# Substitutions in a minibinder against a carboxymuconolactone decarboxylase family protein

The target was a bacterial carboxymuconolactone decarboxylase family protein: MHKRKDEIIMEKVTNGFELFMTETNGVGQAFMDAIFQMSEKSALDKKTHELAYIAVLVSTKMYGGLPFHIHRATELGASKDEIKSAMLVSMPIVGIQVADALPYLTEMMEK

The starting design was a three-helix minibinder of 65 residues: SKEERIEELIKEILELWEAIKESNDPKEIVELTKQIIKAIKELKKVSAGDKKAEKIEKMLKYMPI

In silico complex, binder last:
Amino acid sequence: MHKRKDEIIMEKVTNGFELFMTETNGVGQAFMDAIFQMSEKSALDKKTHELAYIAVLVSTKMYGGLPFHIHRATELGASKDEIKSAMLVSMPIVGIQVADALPYLTEMMEK
Amino acid sequence: SKEERIEELIKEILELWEAIKESNDPKEIVELTKQIIKAIKELKKVSAGDKKAEKIEKMLKYMPI
């Protein structure tokens, strides 16, 4: 079941990302193009890149995106233990609070 | 139409992502993410696989929180 287009538009407040992409005279698109180019030019293979990205998300406490990247890493062949290791790699710098990310892995792996 | 379905899926993905930003519950965030993954999979199928869906997937990969 889906809502009509005009109802969806009326019910949603424009978020910051949407405004960034639509109201900045192309700055949003320039930014996204640069990020895509950085990804294509990376010397890391895709699996390694995702595991490094997970490490950054955990270190900066950006949990909203974490399940998506766990899924991406799994698609690229990362084992559950490799993902756990990436989530914990910054513990010597950031501290035990990086373990707060572990429930996201548990929940993502449940049936 | 095919194009209308593509736009519906993109809108759904963005709405789900917005809902993630408002949550701090791991179970809810994971549930919303699974719906996003399903929508991306359908988007790839409808769009002949790679241009729009890959762009959206890359946007989510790098823009989130």

The site was largely helical. Binder helix 2 lay against target Pro67, Phe68, Tyr104 and Met108, while helix 1 met target Gly64 and Gly65. Helix 3 reached target Phe17, Met32 and Phe36 and passed near Arg72. All structures and binding effects described here were computed, and none was measured.

Each trial modified the baseline, meaning the best design up to that point.

## Trial 1: Ile37→Val, Ile40→Val and Ile65→Thr

In binder helix 2, Ile37 touched target Phe68 and His71, and Ile40 also met Phe68. The terminal Ile65 touched target Met62. Predicted affinity fell steeply, and no reliable pose emerged. Smaller side chains may have removed needed hydrophobic contact, though no single substitution could be blamed.

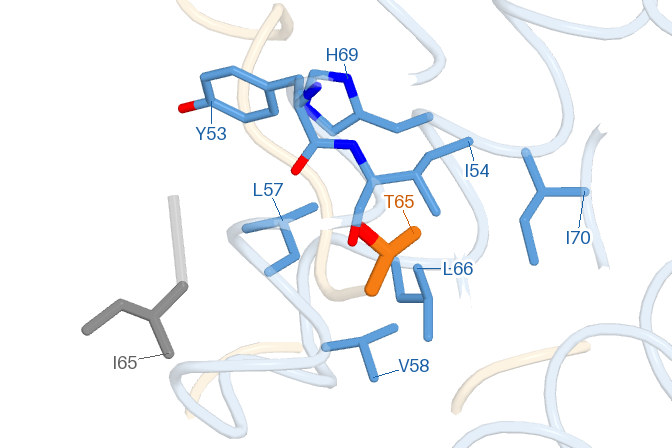
Ile65→Thr overlaid on the earlier pose, with the old side chain gray, the new one orange and target residues, including Tyr53, Leu57 and His69, blue. These views use one predicted model apiece and draw its polar contacts as dashes; the text goes by what most predictions agree on, which may be fewer bonds.

## Trial 2: Val30→Gln

Binder Val30, in helix 2, sat against target Pro67, Glu107 and Met108. Computed binding went down. Glutamine lost Pro67, and binder Lys27 and Lys34 also lost interactions, suggesting that a long polar side chain fitted this spot less well than a compact nonpolar one.

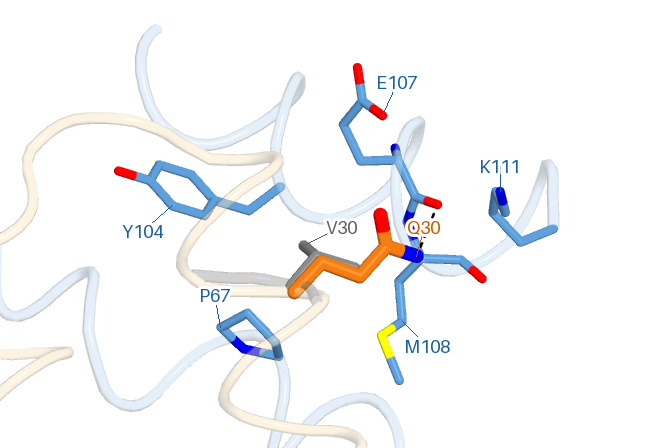
Val30→Gln beside target Pro67, Glu107 and Met108.

## Trial 3: Glu8→Lys, Lys58→Tyr and Ile65→Leu

Binder Glu8, in helix 1, had no steady partner. Lys58, in helix 3, touched target Phe36, and Ile65 touched target Met62. Predicted affinity was essentially unchanged. Tyr58 kept the same partner, while Leu65 moved to target Gly64 and Gly65, perhaps an even exchange.

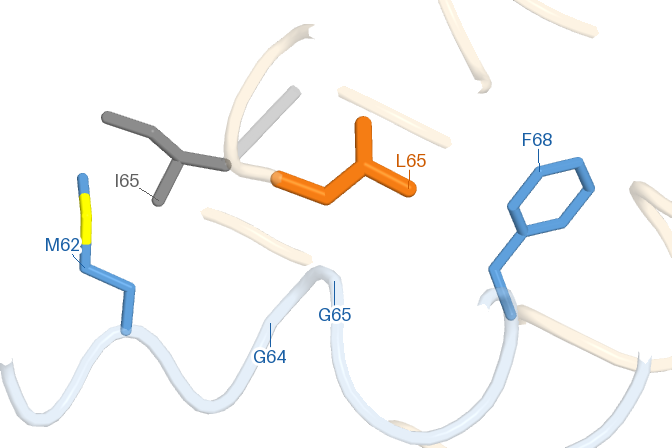
Ile65→Leu near target Met62, Gly64 and Gly65.

## Trial 4: Glu18→Arg

From helix 1, binder Glu18 hydrogen-bonded to target Asn15. Computed binding stayed about level. Arginine only grazed target Val13, Thr14 and Asn15, while binder Met59 gained target Met21 and Gln29. The hydrogen bond seemed dispensable, or its loss was offset.

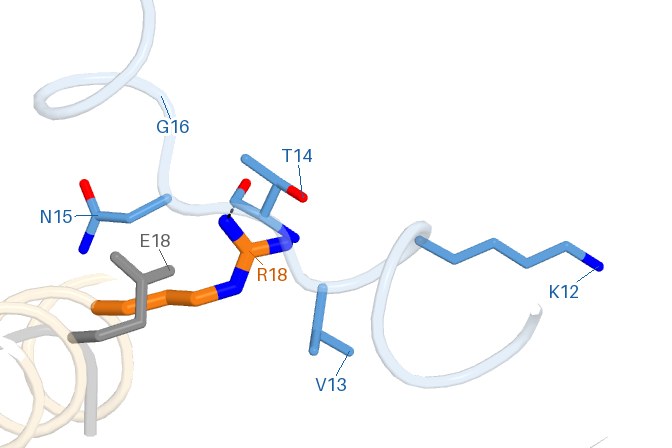
Glu18→Arg near target Val13, Thr14 and Asn15.

## Trial 5: Lys11→Ile, Lys61→Tyr and Ile65→Lys

Binder Lys11, in helix 1, lacked a stable contact, and Ile65 met target Met62. Lys61, in helix 3, formed a salt bridge with target Glu50 and contacted His69, but lay near the target's positive Arg72. The prediction hardly moved. Ile11 reached target Ile9, Lys65 met target Gly64, and Tyr61 rested against target Phe68, His69 and Arg72. Gains and losses may have cancelled.

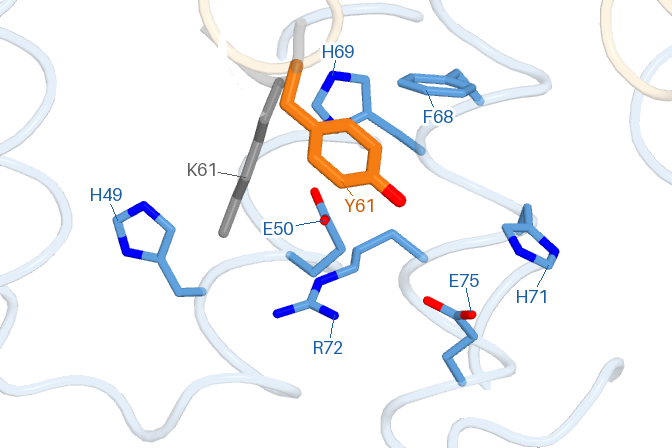
Lys61→Tyr among target Glu50, Phe68, His69 and Arg72.

## Trial 6: Ile20→Leu

Binder Ile20, in helix 1, rested on target Gly64. Leucine was predicted to weaken binding greatly, and the binder could not be placed with confidence. Glycine lets a partner approach the backbone closely, so merely moving a side chain's branch point may have spoiled a tight fit.

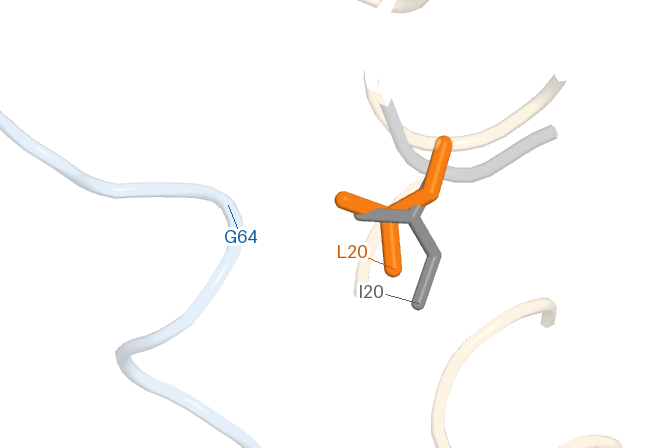
Ile20→Leu beside target Gly64.

## Trial 7: Lys58→Glu

Binder Lys58 lay against target Phe36. Reversing its charge left predicted affinity much the same. Glutamate kept the contact, as tyrosine had, so charge probably mattered little here.

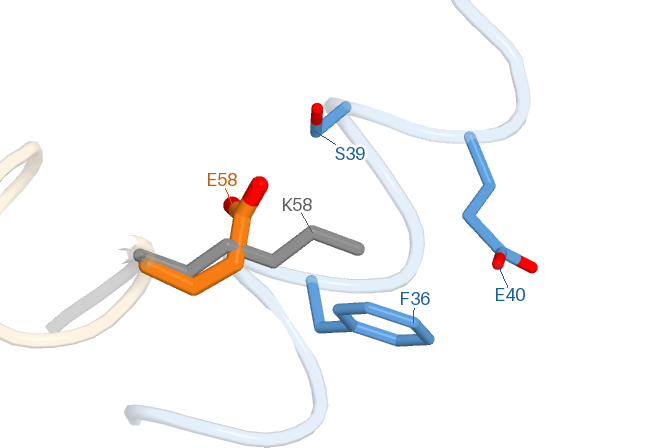
Lys58→Glu near target Phe36, Ser39 and Glu40.

## Trial 8: Lys61→Glu

Binder Lys61 paired with target Glu50, close to target Arg72. With glutamate, predicted affinity rose, and this design became the baseline. Glu61 gave up target Glu50 and His69, but touched Phe68 and formed a salt bridge with Arg72. Binder Met59 also gained target Met21. Attraction to Arg72 was a plausible cause, since the variant carrying neutral tyrosine had brought no gain.

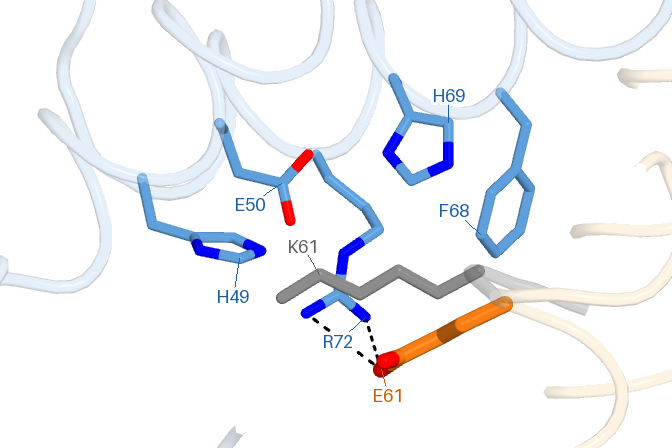
Lys61→Glu among target Glu50, Phe68 and Arg72.

## Trial 9: Met59→Glu

In helix 3, binder Met59 nestled against target Phe17, Met21 and Met32. The variant came out far behind in the prediction. The pose shifted, and glutamate only brushed those residues. In this baseline, the hydrophobic patch apparently accommodated a charge poorly.

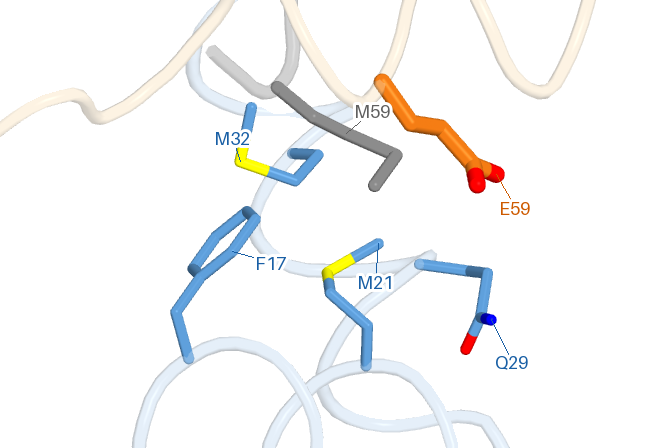
Met59→Glu near target Phe17, Met21 and Met32.

## Trial 10: Ser47→Ala

Binder Ser47, in helix 2, made no lasting target contact. Computed binding held steady. Alanine made none either, as expected for a position outside the interface.

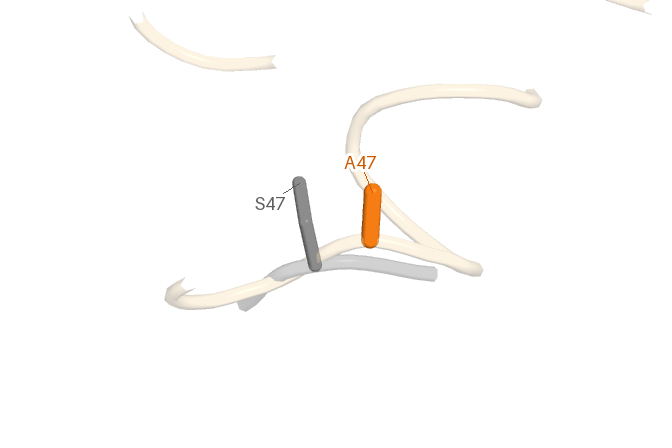
Ser47→Ala, with no target residue close enough to draw.

## Trial 11: Pro64→Ile

Pro64, in the binder's tail, only skimmed target Gly65. Computed binding went up, and Ile64 was carried forward. It packed against target Phe68 and made a backbone hydrogen bond to His69. Elsewhere, binder Trp17 and Lys34 gained contacts, and Leu60 replaced Leu14 against target Phe17. Removing proline frees a backbone NH and relaxes the chain, which may have helped the tail settle.

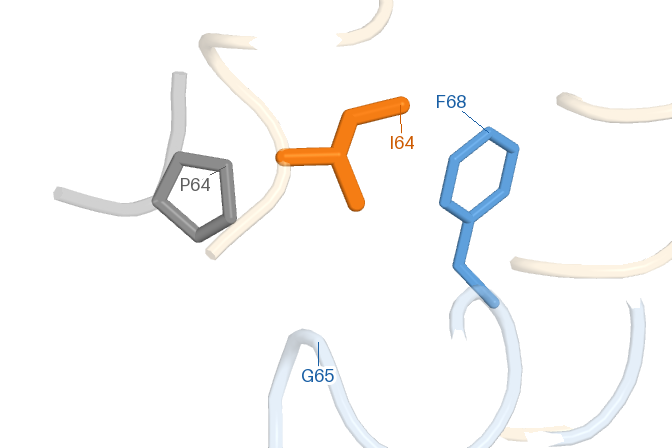
Pro64→Ile near target Gly65 and Phe68, with the old binder overlaid on the new pose.

## Trial 12: Ile29→Thr, Met59→Glu and Ile65→Val

Binder Ile29, in helix 2, touched target Gly64, Pro67 and Tyr104. Met59 now met target Met21, Met32 and Phe36, and Ile65 met target Met62. The combination came out ahead in the prediction and became the baseline.

All three positions kept their partners, and binder Lys34 lost target Met108, so the contacts did not explain the gain. Unlike in trial 9, Glu59 stayed packed, perhaps because Ile64 or the accompanying substitutions had altered its setting.

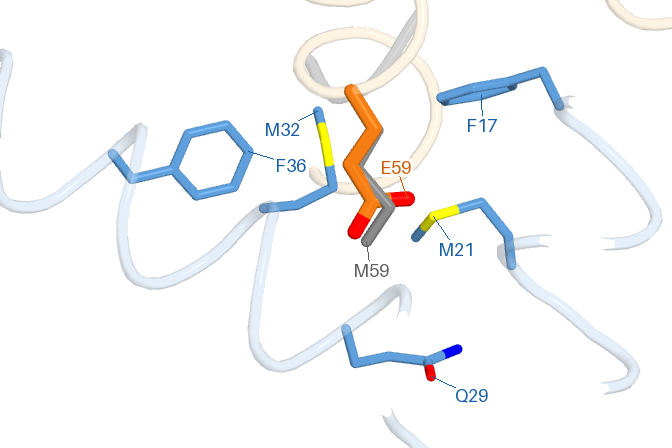
Met59→Glu beside target Met21, Met32 and Phe36.

## Trial 13: Pro26→Ile, Thr29→Tyr and Glu59→Tyr

Binder Pro26, in helix 2, touched target Pro103 and Tyr104, while Thr29 and Glu59 had the partners just described. Predicted affinity was lower. Ile26 lost target Pro103, Tyr29 lost target Pro67, and Tyr59 lost target Phe36 while hydrogen-bonding to Asp33. Despite other new contacts, the added bulk may have disturbed the fit.

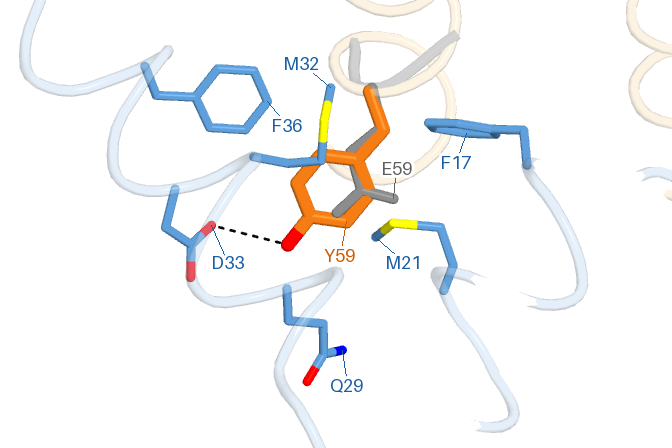
Glu59→Tyr near target Met21, Met32, Asp33 and Phe36.

## Trial 14: Glu22→Ala, Ser23→Thr and Thr29→Ser

Binder Glu22 and Ser23, where helix 1 ran into a loop, had no steady partners. Thr29 touched target Gly64, Pro67 and Tyr104. Predicted affinity remained similar. Ser29 kept only Tyr104 and the other two stayed unengaged, suggesting that position 29 tolerated a small side chain.

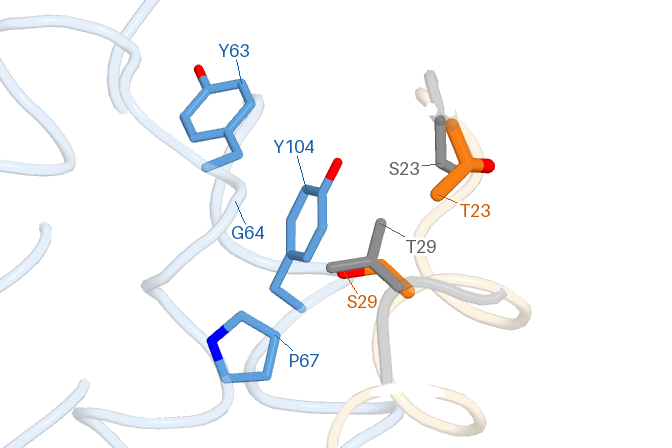
Thr29→Ser and Ser23→Thr, with target Gly64, Pro67 and Tyr104.

## Trial 15: Lys41→Glu, Lys55→Arg and Tyr62→Ala

Binder Lys41, in helix 2, had no stable contact. In helix 3, Lys55 formed a salt bridge with target Asp33 and touched Phe36, while Tyr62 met target Met32, Ile35 and Phe36 and hydrogen-bonded to Ser39. The set was predicted to strengthen binding, and all three were kept.

Arg55 preserved the lysine's interactions, Ala62 retained only target Met32, and Glu41 sat near the like-charged target Glu75. These contacts offered no clear reason for the improvement.

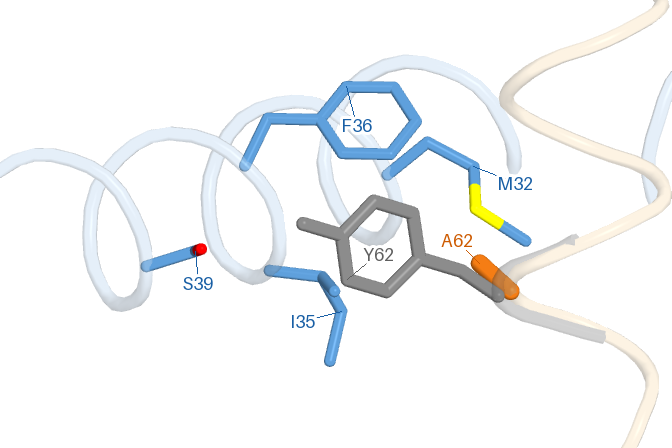
Tyr62→Ala beside target Met32, Ile35, Phe36 and Ser39.

## Trial 16: Val65→Pro

The binder's terminal Val65 touched target Met62. Predicted affinity fell, although proline kept that contact and added a backbone hydrogen bond to target His69. Its ring may have constrained the tail unfavorably.

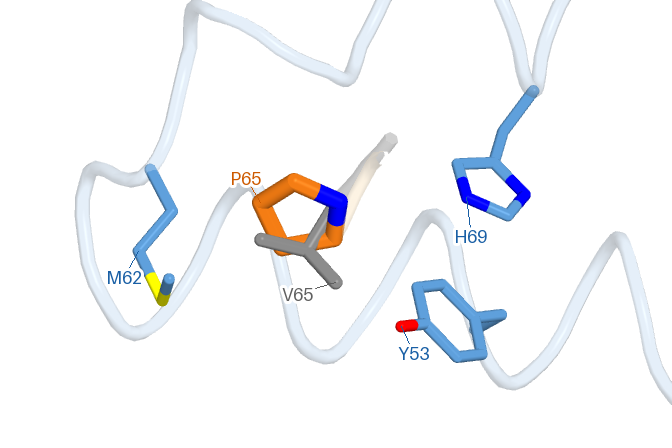
Val65→Pro near target Tyr53, Met62 and His69.

## Trial 17: Glu59→Met, Ile64→Met and Val65→Ile

Binder Glu59 lay against target Met21, Met32 and Phe36, while Ile64 engaged target Phe68 and His69, and Val65 met target Met62. Computed binding went down sharply. The tail kept its partners, but Met59 and binder Arg55 lost target Phe36, and binder Ala62 lost target Met32. Helix 3 may have loosened, even though two substitutions restored starting residues.

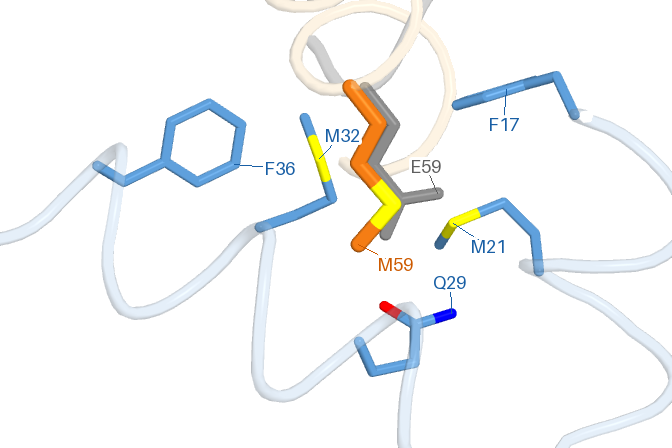
Glu59→Met near target Met21, Met32 and Phe36.

## Trial 18: Lys27→Asn, Lys58→Leu and Glu59→Pro

Binder Lys27, in helix 2, touched target Glu107. Lys58 and Glu59 shared target Phe36, with Glu59 also reaching Met21 and Met32. Predicted affinity was far lower. Asn27 and Leu58 kept their partners, but Pro59 held only target Met32, and binder Arg55 lost target Asp33 and Phe36. Proline, which cannot donate a helical hydrogen bond, may have distorted helix 3, though its effect was not isolated.

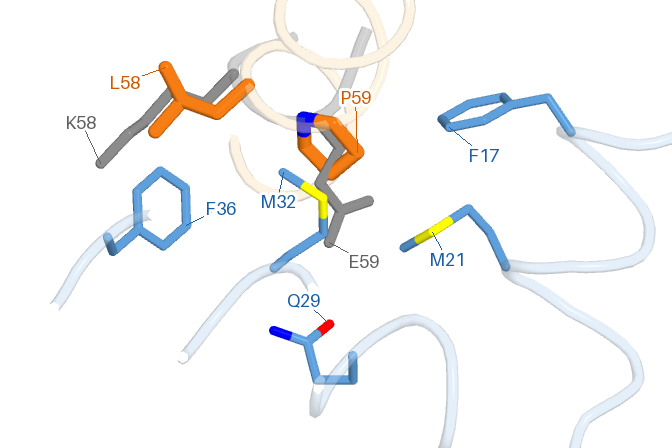
Glu59→Pro and Lys58→Leu near target Met21, Met32 and Phe36.

## The final design and the target's preferences

The best design came from trial 15, with predicted affinity far higher than at the start: SKEERIEELIKEILELWEAIKESNDPKETVELTKQIIKAIEELKKVSAGDKKAERIEKELEAMIV

It carried Ile29→Thr, Lys41→Glu, Lys55→Arg, Met59→Glu, Lys61→Glu, Tyr62→Ala, Pro64→Ile and Ile65→Val.

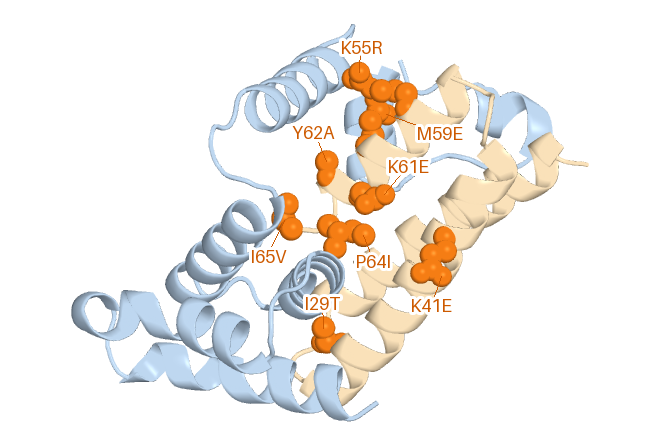
The final complex, with the target pale blue, the binder pale orange and side chains that differ from the start as orange spheres.

The predictions favored close hydrophobic packing around target Gly64, Pro67 and Phe68, supplied by the β-branched binder residues Ile20, Val30, Ile37, Ile40 and Ile64. They also favored glutamate at binder position 61, although its salt bridge to target Arg72 did not persist in the final model. Only Glu61 and Ile64 improved predicted binding as single substitutions.

Along helix 3, the favored arrangement paired a positive residue at binder position 55 with target Asp33 and kept position 59 against target Met21, Met32 and Phe36. Whether glutamate suited position 59 depended on the surrounding sequence. Binder position 58 accepted varied side chains, and positions 29 and 62 tolerated small ones.

The predictions argued against leucine at binder position 20, glutamine at 30 and proline at 64 or 65. With less certainty, because the substitutions came in groups, they also discouraged shrinking positions 37 and 40, adding bulk at 29 and placing proline within helix 3.